# Reshaping a Minibinder for a YecA Family Protein, One Replacement at a Time

The target is a YecA family protein from unclassified Nitrosomonas, and the binder is an 81-residue minibinder.

Target sequence: MSEADYDQLSLFLDRFKHELAMNLEMLDGFFTALHCSPEIMPPSTYFPEIWGDGEMPDDEAFENDQQAEIFVKLLLRHWNDVLHRLKNEKVFLPIIFSDESGESFSGNDWAKGFMRGTEFHRADWLDLMDNEEEGGALVAIFALFYEHDPDPSMRPYKEPVSEELREKLLINLSAGVMHIYRYFEPQRKMASQLARQTGTLRREQAKTGRNAPCPCGSGKKYKKCCGEVTLH

Starting binder sequence: GAEEIQKELEKLQKQIRELQKQVEEVQKNPDAPDAKEKIKKILKKMGKVLKKLFKVVKKNDLPMEYYPGYKLFYMVQKQSL

In silico complex, binder last:
Amino acid sequence: MSEADYDQLSLFLDRFKHELAMNLEMLDGFFTALHCSPEIMPPSTYFPEIWGDGEMPDDEAFENDQQAEIFVKLLLRHWNDVLHRLKNEKVFLPIIFSDESGESFSGNDWAKGFMRGTEFHRADWLDLMDNEEEGGALVAIFALFYEHDPDPSMRPYKEPVSEELREKLLINLSAGVMHIYRYFEPQRKMASQLARQTGTLRREQAKTGRNAPCPCGSGKKYKKCCGEVTLH
Amino acid sequence: GAEEIQKELEKLQKQIRELQKQVEEVQKNPDAPDAKEKIKKILKKMGKVLKKLFKVVKKNDLPMEYYPGYKLFYMVQKQSL
Repeated sequence: MSEADYDQLSLFLDRFKHELAMNLEMLDGFFTALHCSPEIMPPSTYFPEIWGDGEMPDDEAFENDQQAEIFVKLLLRHWNDVLHRLKNEKVFLPIIFSDESGESFSGNDWAKGFMRGTEFHRADWLDLMDNEEEGGALVAIFALFYEHDPDPSMRPYKEPVSEELREKLLINLSAGVMHIYRYFEPQRKMASQLARQTGTLRREQAKTGRNAPCPCGSGKKYKKCCGEVTLH
Repeated sequence: GAEEIQKELEKLQKQIRELQKQVEEVQKNPDAPDAKEKIKKILKKMGKVLKKLFKVVKKNDLPMEYYPGYKLFYMVQKQSL
């Protein structure tokens, strides 16, 4: 992803008017949580959260099909970029923007996006939160999520959070993300292995069927079969 | 069903908020010689209530936001001991 690609992606995201629609910072947190999760969700499952209503965006969001295709391409490139940052075993650097109103590098939107990503695997994320040895990896992310909560009892620190404390929270966020990624890795490996075994069994069953009944062999192309299975 | 779950959530959340207030009251005089021991006792009670809240949230597949804020307070306070 180039800087120009991120600028274009951010402009597309700004077209969504729903109060829950994501900006680029929220999207980076959201994709990070999904990549950390025990099972990787297909785009058809997680894309609706990006524009906020759980539905396809209104036709007015895009002037034509070409804009929609560019947007989806940029989303998938960012999705892969987040995975690349997680796998390199370097320091994970979240995409966090300064507020033009003078609030610099808060991280609150990133944490909001991350939290929305945990909703796809509630039981597994709750188990992590309850784990006395491992749950500490979530503390910085939750501290940023709740920093300005309307209920003062949810705020872990009194406002204003000092620049020094915010720097520590952002460092701990990066370290926590890497810890969480490794924590769920055995489950992700198991889910991937099961998916490959299931795909192998489907292929073998198709081979025991006759070659003539294949929908692709009836003059229809792969895309009609994939039209029912193209949730990638 | 849903009415019973909501009543239990409200009861547990109220118990946690009362314990949070007790921690904050002790923290008004953090240099008091028994402050750390008082906070330890309050957090022990809070941990028990948090385990009950965790079970309710997980068993009923409730939104994630019902649990982490209450757990976060506990974790931050425990780290400060």

Every structure and every effect described here was computed by a structure prediction model; nobody has measured binding.

## Round 1: Gly69→Phe/Leu72→Arg

Computed for Gly69→Phe/Leu72→Arg: far weaker binding to the target. The starting design stays the best so far. Both positions are in the binder's third helix. Gly69 makes a backbone hydrogen bond to the target's Tyr146, while Leu72 nestles among the target's Val139, Phe142, Tyr146 and Pro156. The model finds no reliable placement for the variant, so its new contacts can't be read. A charged arginine probably suits that greasy pocket poorly, but the two replacements were never separated.

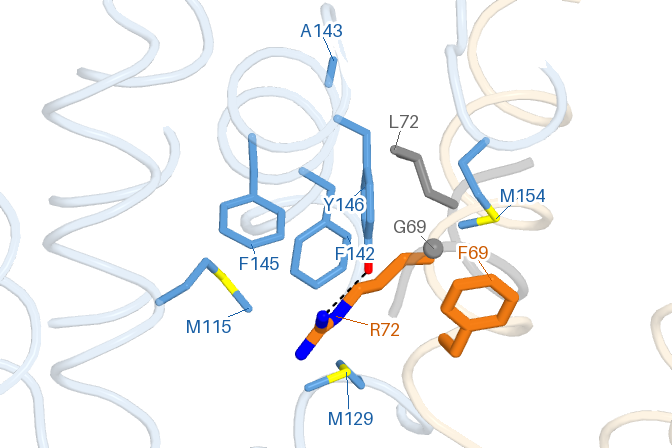
Gly69→Phe and Leu72→Arg in close-up, with the old side chains gray, the new ones orange and the target's residues blue, including Phe142, Tyr146 and Met154. Throughout, dashed lines are the polar contacts of just the one model drawn; the text goes by what most predictions agree on, which may be fewer bonds.

## Round 2: Phe54→Tyr/Pro68→Phe

What happens to predicted binding with Phe54→Tyr/Pro68→Phe is that it goes up by a large margin. Both replacements are carried forward. On the binder's second helix, Tyr54 keeps Phe54's contacts with the target's Leu126 and Asp130 and adds a hydrogen bond to Asp127. On the third, Phe68 keeps Pro68's contacts with the target's Met115, Met129, Phe142 and Tyr146 and also reaches Leu126. Two hydrogen bonds elsewhere, from Gln20 and Met64, disappear. The likely gain is a larger aromatic surface at 68 plus a polar group at 54, though the credit can't be divided between them.

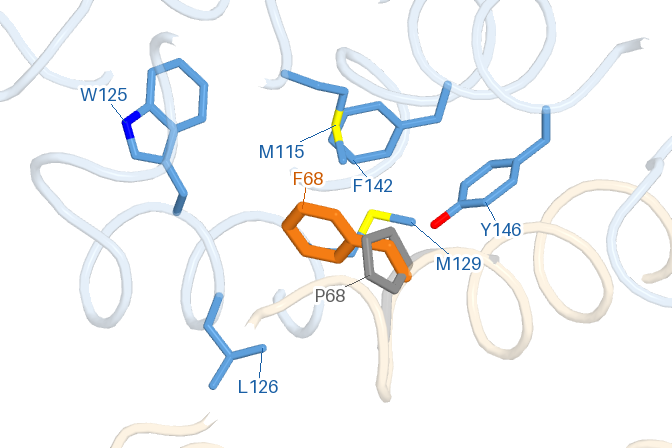
Pro68→Phe beside the target's Met115, Trp125, Leu126, Met129, Phe142 and Tyr146.

## Round 3: Gly69→Ala

The complex between the target and the Gly69→Ala variant is predicted to bind more tightly than the best design so far, and it takes over that title. Gly69, on the third helix, offers only its backbone hydrogen bond to the target's Tyr146. Ala69 trades that bond for side-chain contact with Tyr146 and Met154, while nearby Glu65 picks up a backbone hydrogen bond to Tyr146. A small nonpolar methyl group plausibly suits these two target residues. Some contacts nearby are lost, including Leu72's with Tyr146.

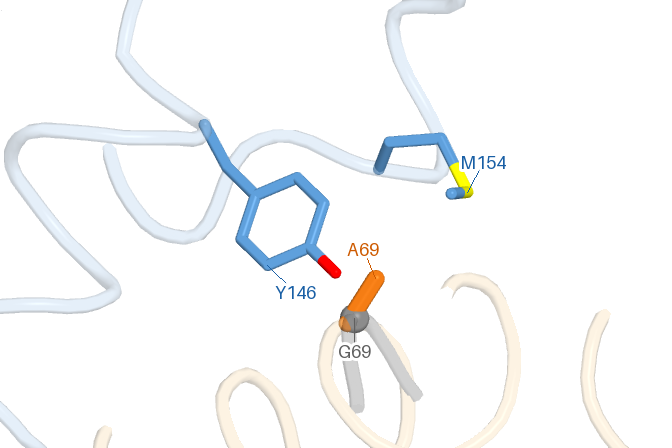
Gly69→Ala beside the target's Tyr146 and Met154.

## Round 4: Leu62→Phe

Think of Leu62→Phe as a neutral edit for predicted binding; the best design so far keeps Leu62. This residue sits in the loop before the third helix, where its backbone hydrogen-bonds to the target's Arg122. Phe62 makes the same bond. Since the backbone does the work, the choice of side chain probably matters little here.

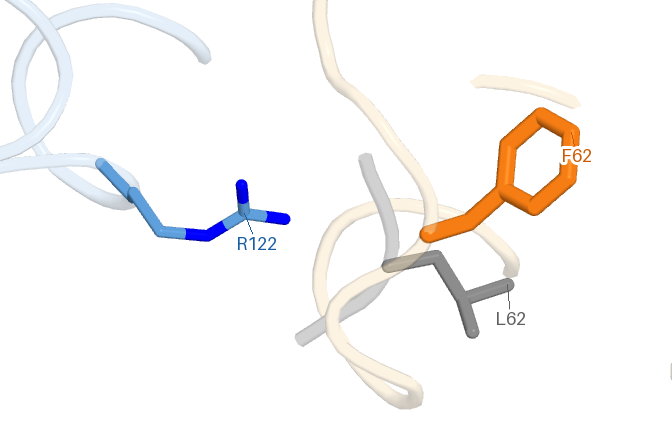
Leu62→Phe beside the target's Arg122.

## Round 5: Tyr70→Gln

Computed for Tyr70→Gln: far weaker binding to the target. The best design so far keeps Tyr70. This third-helix tyrosine only grazes the target's Ser153 and Met154, and Gln70 holds no lasting contact at all. Hydrogen bonds made by Gln20, Leu62 and Glu65 vanish too. Losing an aromatic ring may hurt, but such thin contacts don't account for so large a predicted drop.

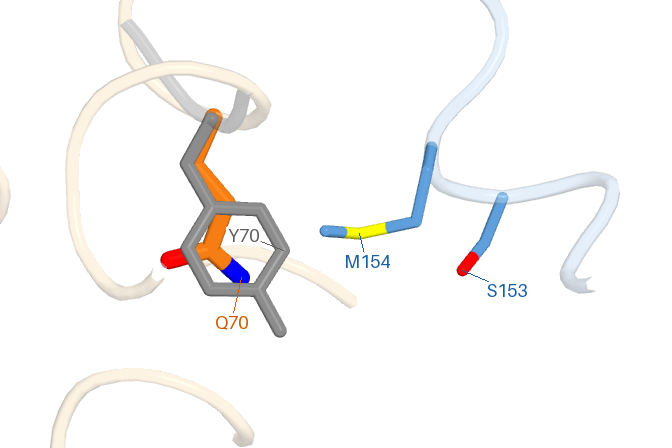
Tyr70→Gln beside the target's Ser153 and Met154.

## Round 6: Tyr66→Trp

What happens to predicted binding with Tyr66→Trp is that it stays about where it was, and Tyr66 is retained. Near the start of the third helix, Tyr66 rests against the target's Met154, and Trp66 does the same. Either aromatic ring seems able to cover this nonpolar side chain.

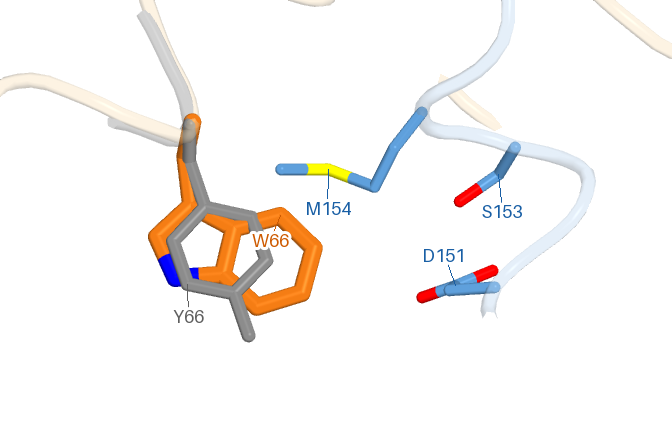
Tyr66→Trp beside the target's Asp151, Ser153 and Met154.

## Round 7: Val57→Ile

The complex between the target and the Val57→Ile variant is predicted to bind about as tightly as the best design so far, which goes forward unchanged. Val57, on the second helix, touches the target's Leu126, and Ile57 keeps that contact. The two side chains are both nonpolar and close in size, which fits the flat result. Met64 loses its contact with the target's Glu119, without evident cost.

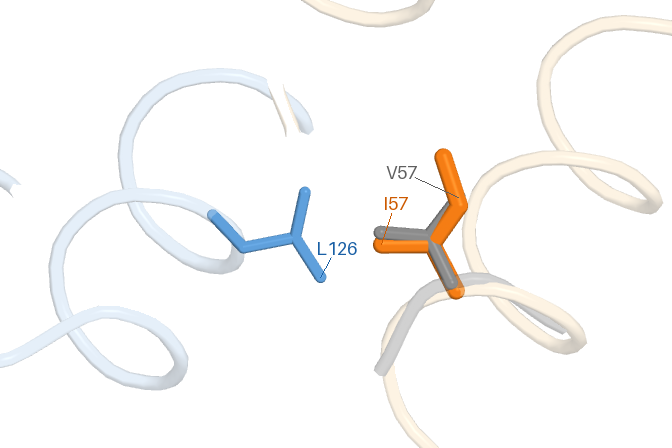
Val57→Ile beside the target's Leu126.

## Round 8: Gln20→Tyr/Pro63→Glu

Think of Gln20→Tyr/Pro63→Glu as a large predicted downgrade to binding. Neither replacement is kept. Gln20, on the first helix, uses its side chain to hydrogen-bond to the backbone of the target's Ser153. Pro63, in the loop before the third helix, has only marginal contact with the target's Arg122. The variant has no trustworthy modelled pose, so the contacts offer no explanation, and the pair leaves open which replacement is responsible.

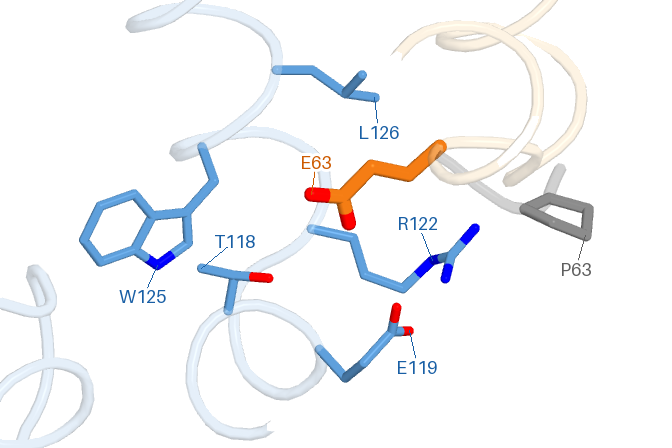
Pro63→Glu, with the variant laid onto the earlier design's pose, near the target's Thr118, Glu119, Arg122, Trp125 and Leu126.

## Round 9: Lys58→Met

Computed for Lys58→Met: essentially unaltered binding to the target. Lys58 stays in the best design so far. On the second helix, it lies along the target's Leu126 and forms a salt bridge with Asp127. Met58 gives up the salt bridge, keeps Leu126 and adds Ala123. Extra nonpolar contact may offset the lost charge pairing.

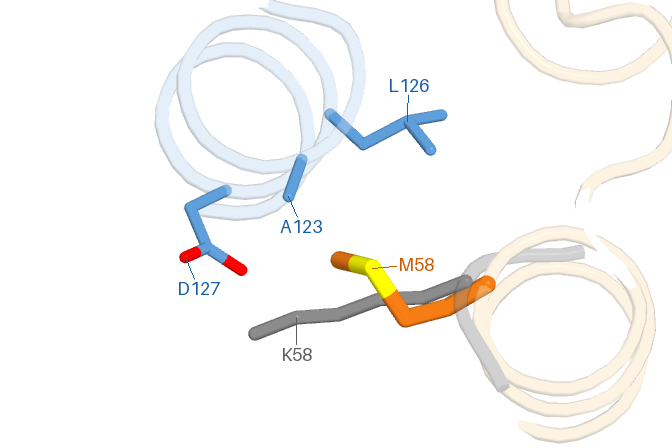
Lys58→Met beside the target's Ala123, Leu126 and Asp127.

## Round 10: Tyr54→Arg/Glu65→Val

What happens to predicted binding with Tyr54→Arg/Glu65→Val is that it goes down sharply, so both original residues remain. On the second helix, Arg54 forms salt bridges with the target's Asp127 and Asp130 but loses Tyr54's contact with Leu126. On the third, Val65 retains the backbone hydrogen bond to the target's Tyr146 and gains Phe145. Meanwhile Lys51 loses its salt bridge with Asp130, and Val57 its contact with Leu126. One plausible reading is that new charge pairs don't repay the lost nonpolar contact, but the two replacements are not isolated.

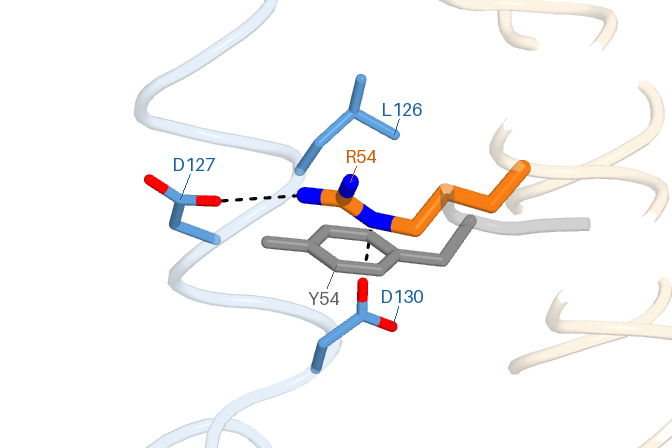
Tyr54→Arg beside the target's Leu126, Asp127 and Asp130.

## Round 11: Phe68→Met

The complex between the target and the Phe68→Met variant is predicted to bind less tightly than the best design so far, which keeps Phe68. That third-helix ring touches the target's Met115, Trp125, Leu126, Met129, Phe142 and Tyr146. Met68 is nonpolar too and gains Phe145, but it loses Trp125 and Leu126. The aromatic ring probably fills this greasy site better. Polar contacts made by Gln20, Asp61 and Leu62 also drop out.

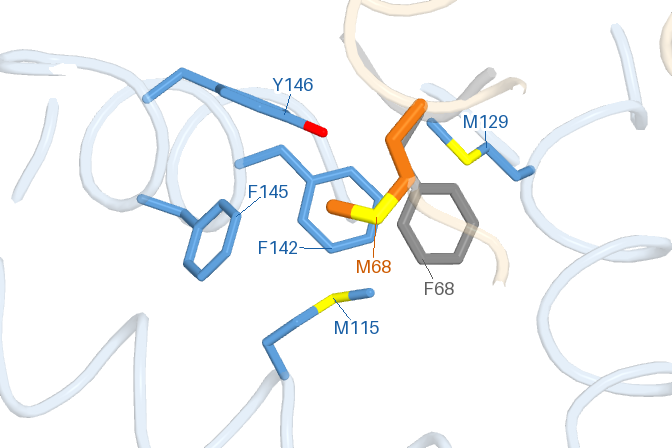
Phe68→Met, with the old binder laid onto the new pose, beside the target's Met115, Met129, Phe142, Phe145 and Tyr146.

## Round 12: Lys58→His/Tyr67→Val

Think of Lys58→His/Tyr67→Val as a large predicted downgrade to binding; neither goes forward. Lys58 has the Leu126 contact and Asp127 salt bridge already described. Tyr67, on the third helix, covers the target's Leu126 and Met129 and hydrogen-bonds to Asp130. Valine has no hydroxyl or ring, so it probably cannot replace all of that. Still, the model settles on no dependable pose, and the pair is not untangled.

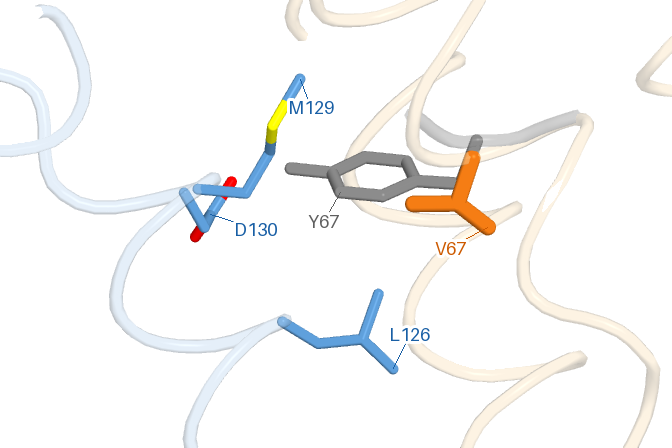
Tyr67→Val beside the target's Leu126, Met129 and Asp130.

## Round 13: Lys71→Phe

Computed for Lys71→Phe: far weaker binding to the target. Lys71 remains. On the third helix, it touches the target's Met129, and Phe71 adds Gly135 and Phe142 to that contact. By contact alone this looks like a gain, so the local picture does not explain the result. Hydrogen bonds from Gln20 and Leu62 are lost, which may be part of it.

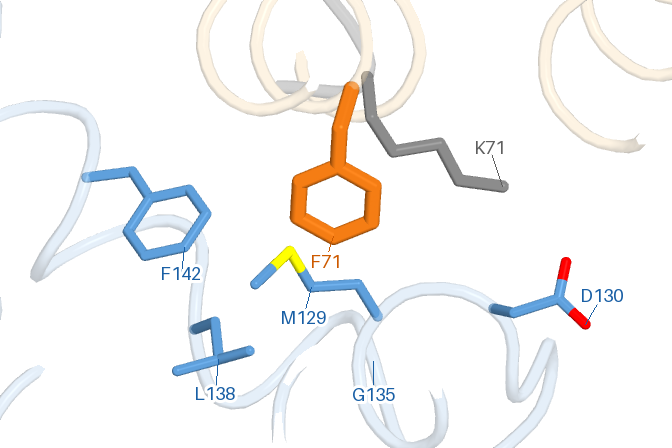
Lys71→Phe beside the target's Met129, Asp130, Gly135, Leu138 and Phe142.

## Round 14: Leu62→Met/Tyr67→Asp

What happens to predicted binding with Leu62→Met/Tyr67→Asp is that it goes down by a wide margin, and the best design so far is unchanged. Leu62 contributes its loop backbone bond to the target's Arg122, and Tyr67 its contacts with Leu126, Met129 and Asp130. An aspartate at 67 would probably be repelled by the target's own Asp130. With no dependable pose, that remains an inference, and the replacements were tried only together.

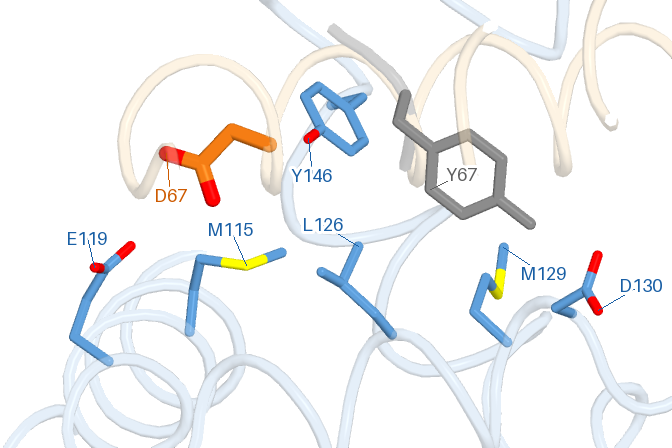
Tyr67→Asp, with the variant laid onto the earlier design's pose, near the target's Met115, Glu119, Leu126, Met129, Asp130 and Tyr146.

## Round 15: Leu72→Trp

The complex between the target and the Leu72→Trp variant is predicted to bind far less tightly than the best design so far, so Leu72 stays. This third-helix leucine contacts the target's Val139, Phe142 and Pro156. Trp72 loses Val139 but touches Tyr146, Met154 and Arg155, and the whole binder shifts. Hydrogen bonds from Gln20, Leu62 and Glu65 go missing. Tryptophan's bulk is probably too much for this spot.

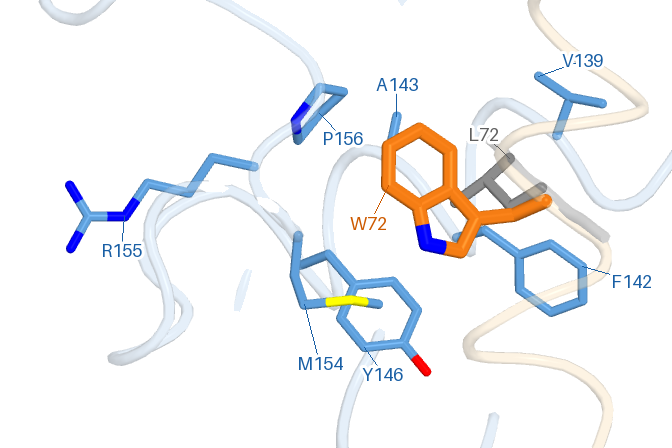
Leu72→Trp beside the target's Val139, Phe142, Ala143, Tyr146, Met154, Arg155 and Pro156.

## Round 16: Glu65→Arg

Think of Glu65→Arg as a neutral edit for predicted binding; Glu65 is kept. Its place is at the start of the third helix, where its backbone hydrogen-bonds to the target's Tyr146. Arg65 preserves that bond and adds a salt bridge with Asp149 and contact with Met154. The extra contacts bring no predicted benefit, and nothing in the model says why.

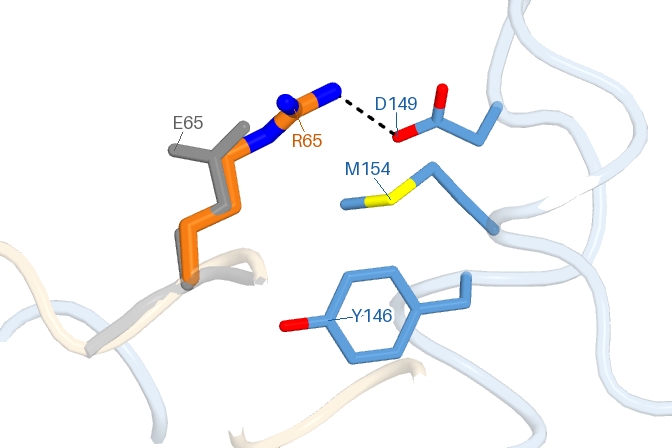
Glu65→Arg beside the target's Tyr146, Asp149 and Met154.

## The final design

The best design overall is the one from round 3, carrying Phe54→Tyr, Pro68→Phe and Gly69→Ala. It is predicted to bind far more tightly than the starting design.

Final binder sequence: GAEEIQKELEKLQKQIRELQKQVEEVQKNPDAPDAKEKIKKILKKMGKVLKKLYKVVKKNDLPMEYYFAYKLFYMVQKQSL

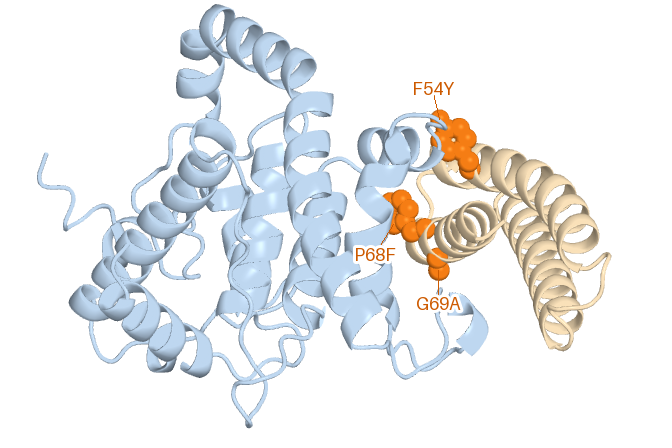
The whole final complex, with the target pale blue, the binder pale orange, and the side chains that differ from the start as orange spheres.

## What this target wants from a binder

The predictions favor a third helix that covers the target's nonpolar surface with side chains of the right size. Position 68 favors an aromatic ring: phenylalanine outdoes methionine there. Position 69 favors a small alanine over glycine, and position 72 favors leucine over bulky tryptophan. Tyrosine at 70 and lysine at 71 are also worth keeping, though their contacts don't show why.

Beside the target's acidic Asp127 and Asp130, the predictions favor side chains that combine nonpolar surface with a polar group. Tyrosine fits that description at both 54 and 67, but the evidence there comes from paired replacements.

Other positions are more forgiving. Val57, Lys58, Leu62, Glu65 and Tyr66 each accept at least one replacement with little predicted change. At 62 and 65, the key hydrogen bond comes from the backbone.

The predictions advise against excess bulk at 72 and against giving up the aromatic ring at 68 or 70. They also caution, less firmly, against a negative charge at 67 near the target's Asp130. And they warn against assuming that a longer list of contacts means a better predicted binder.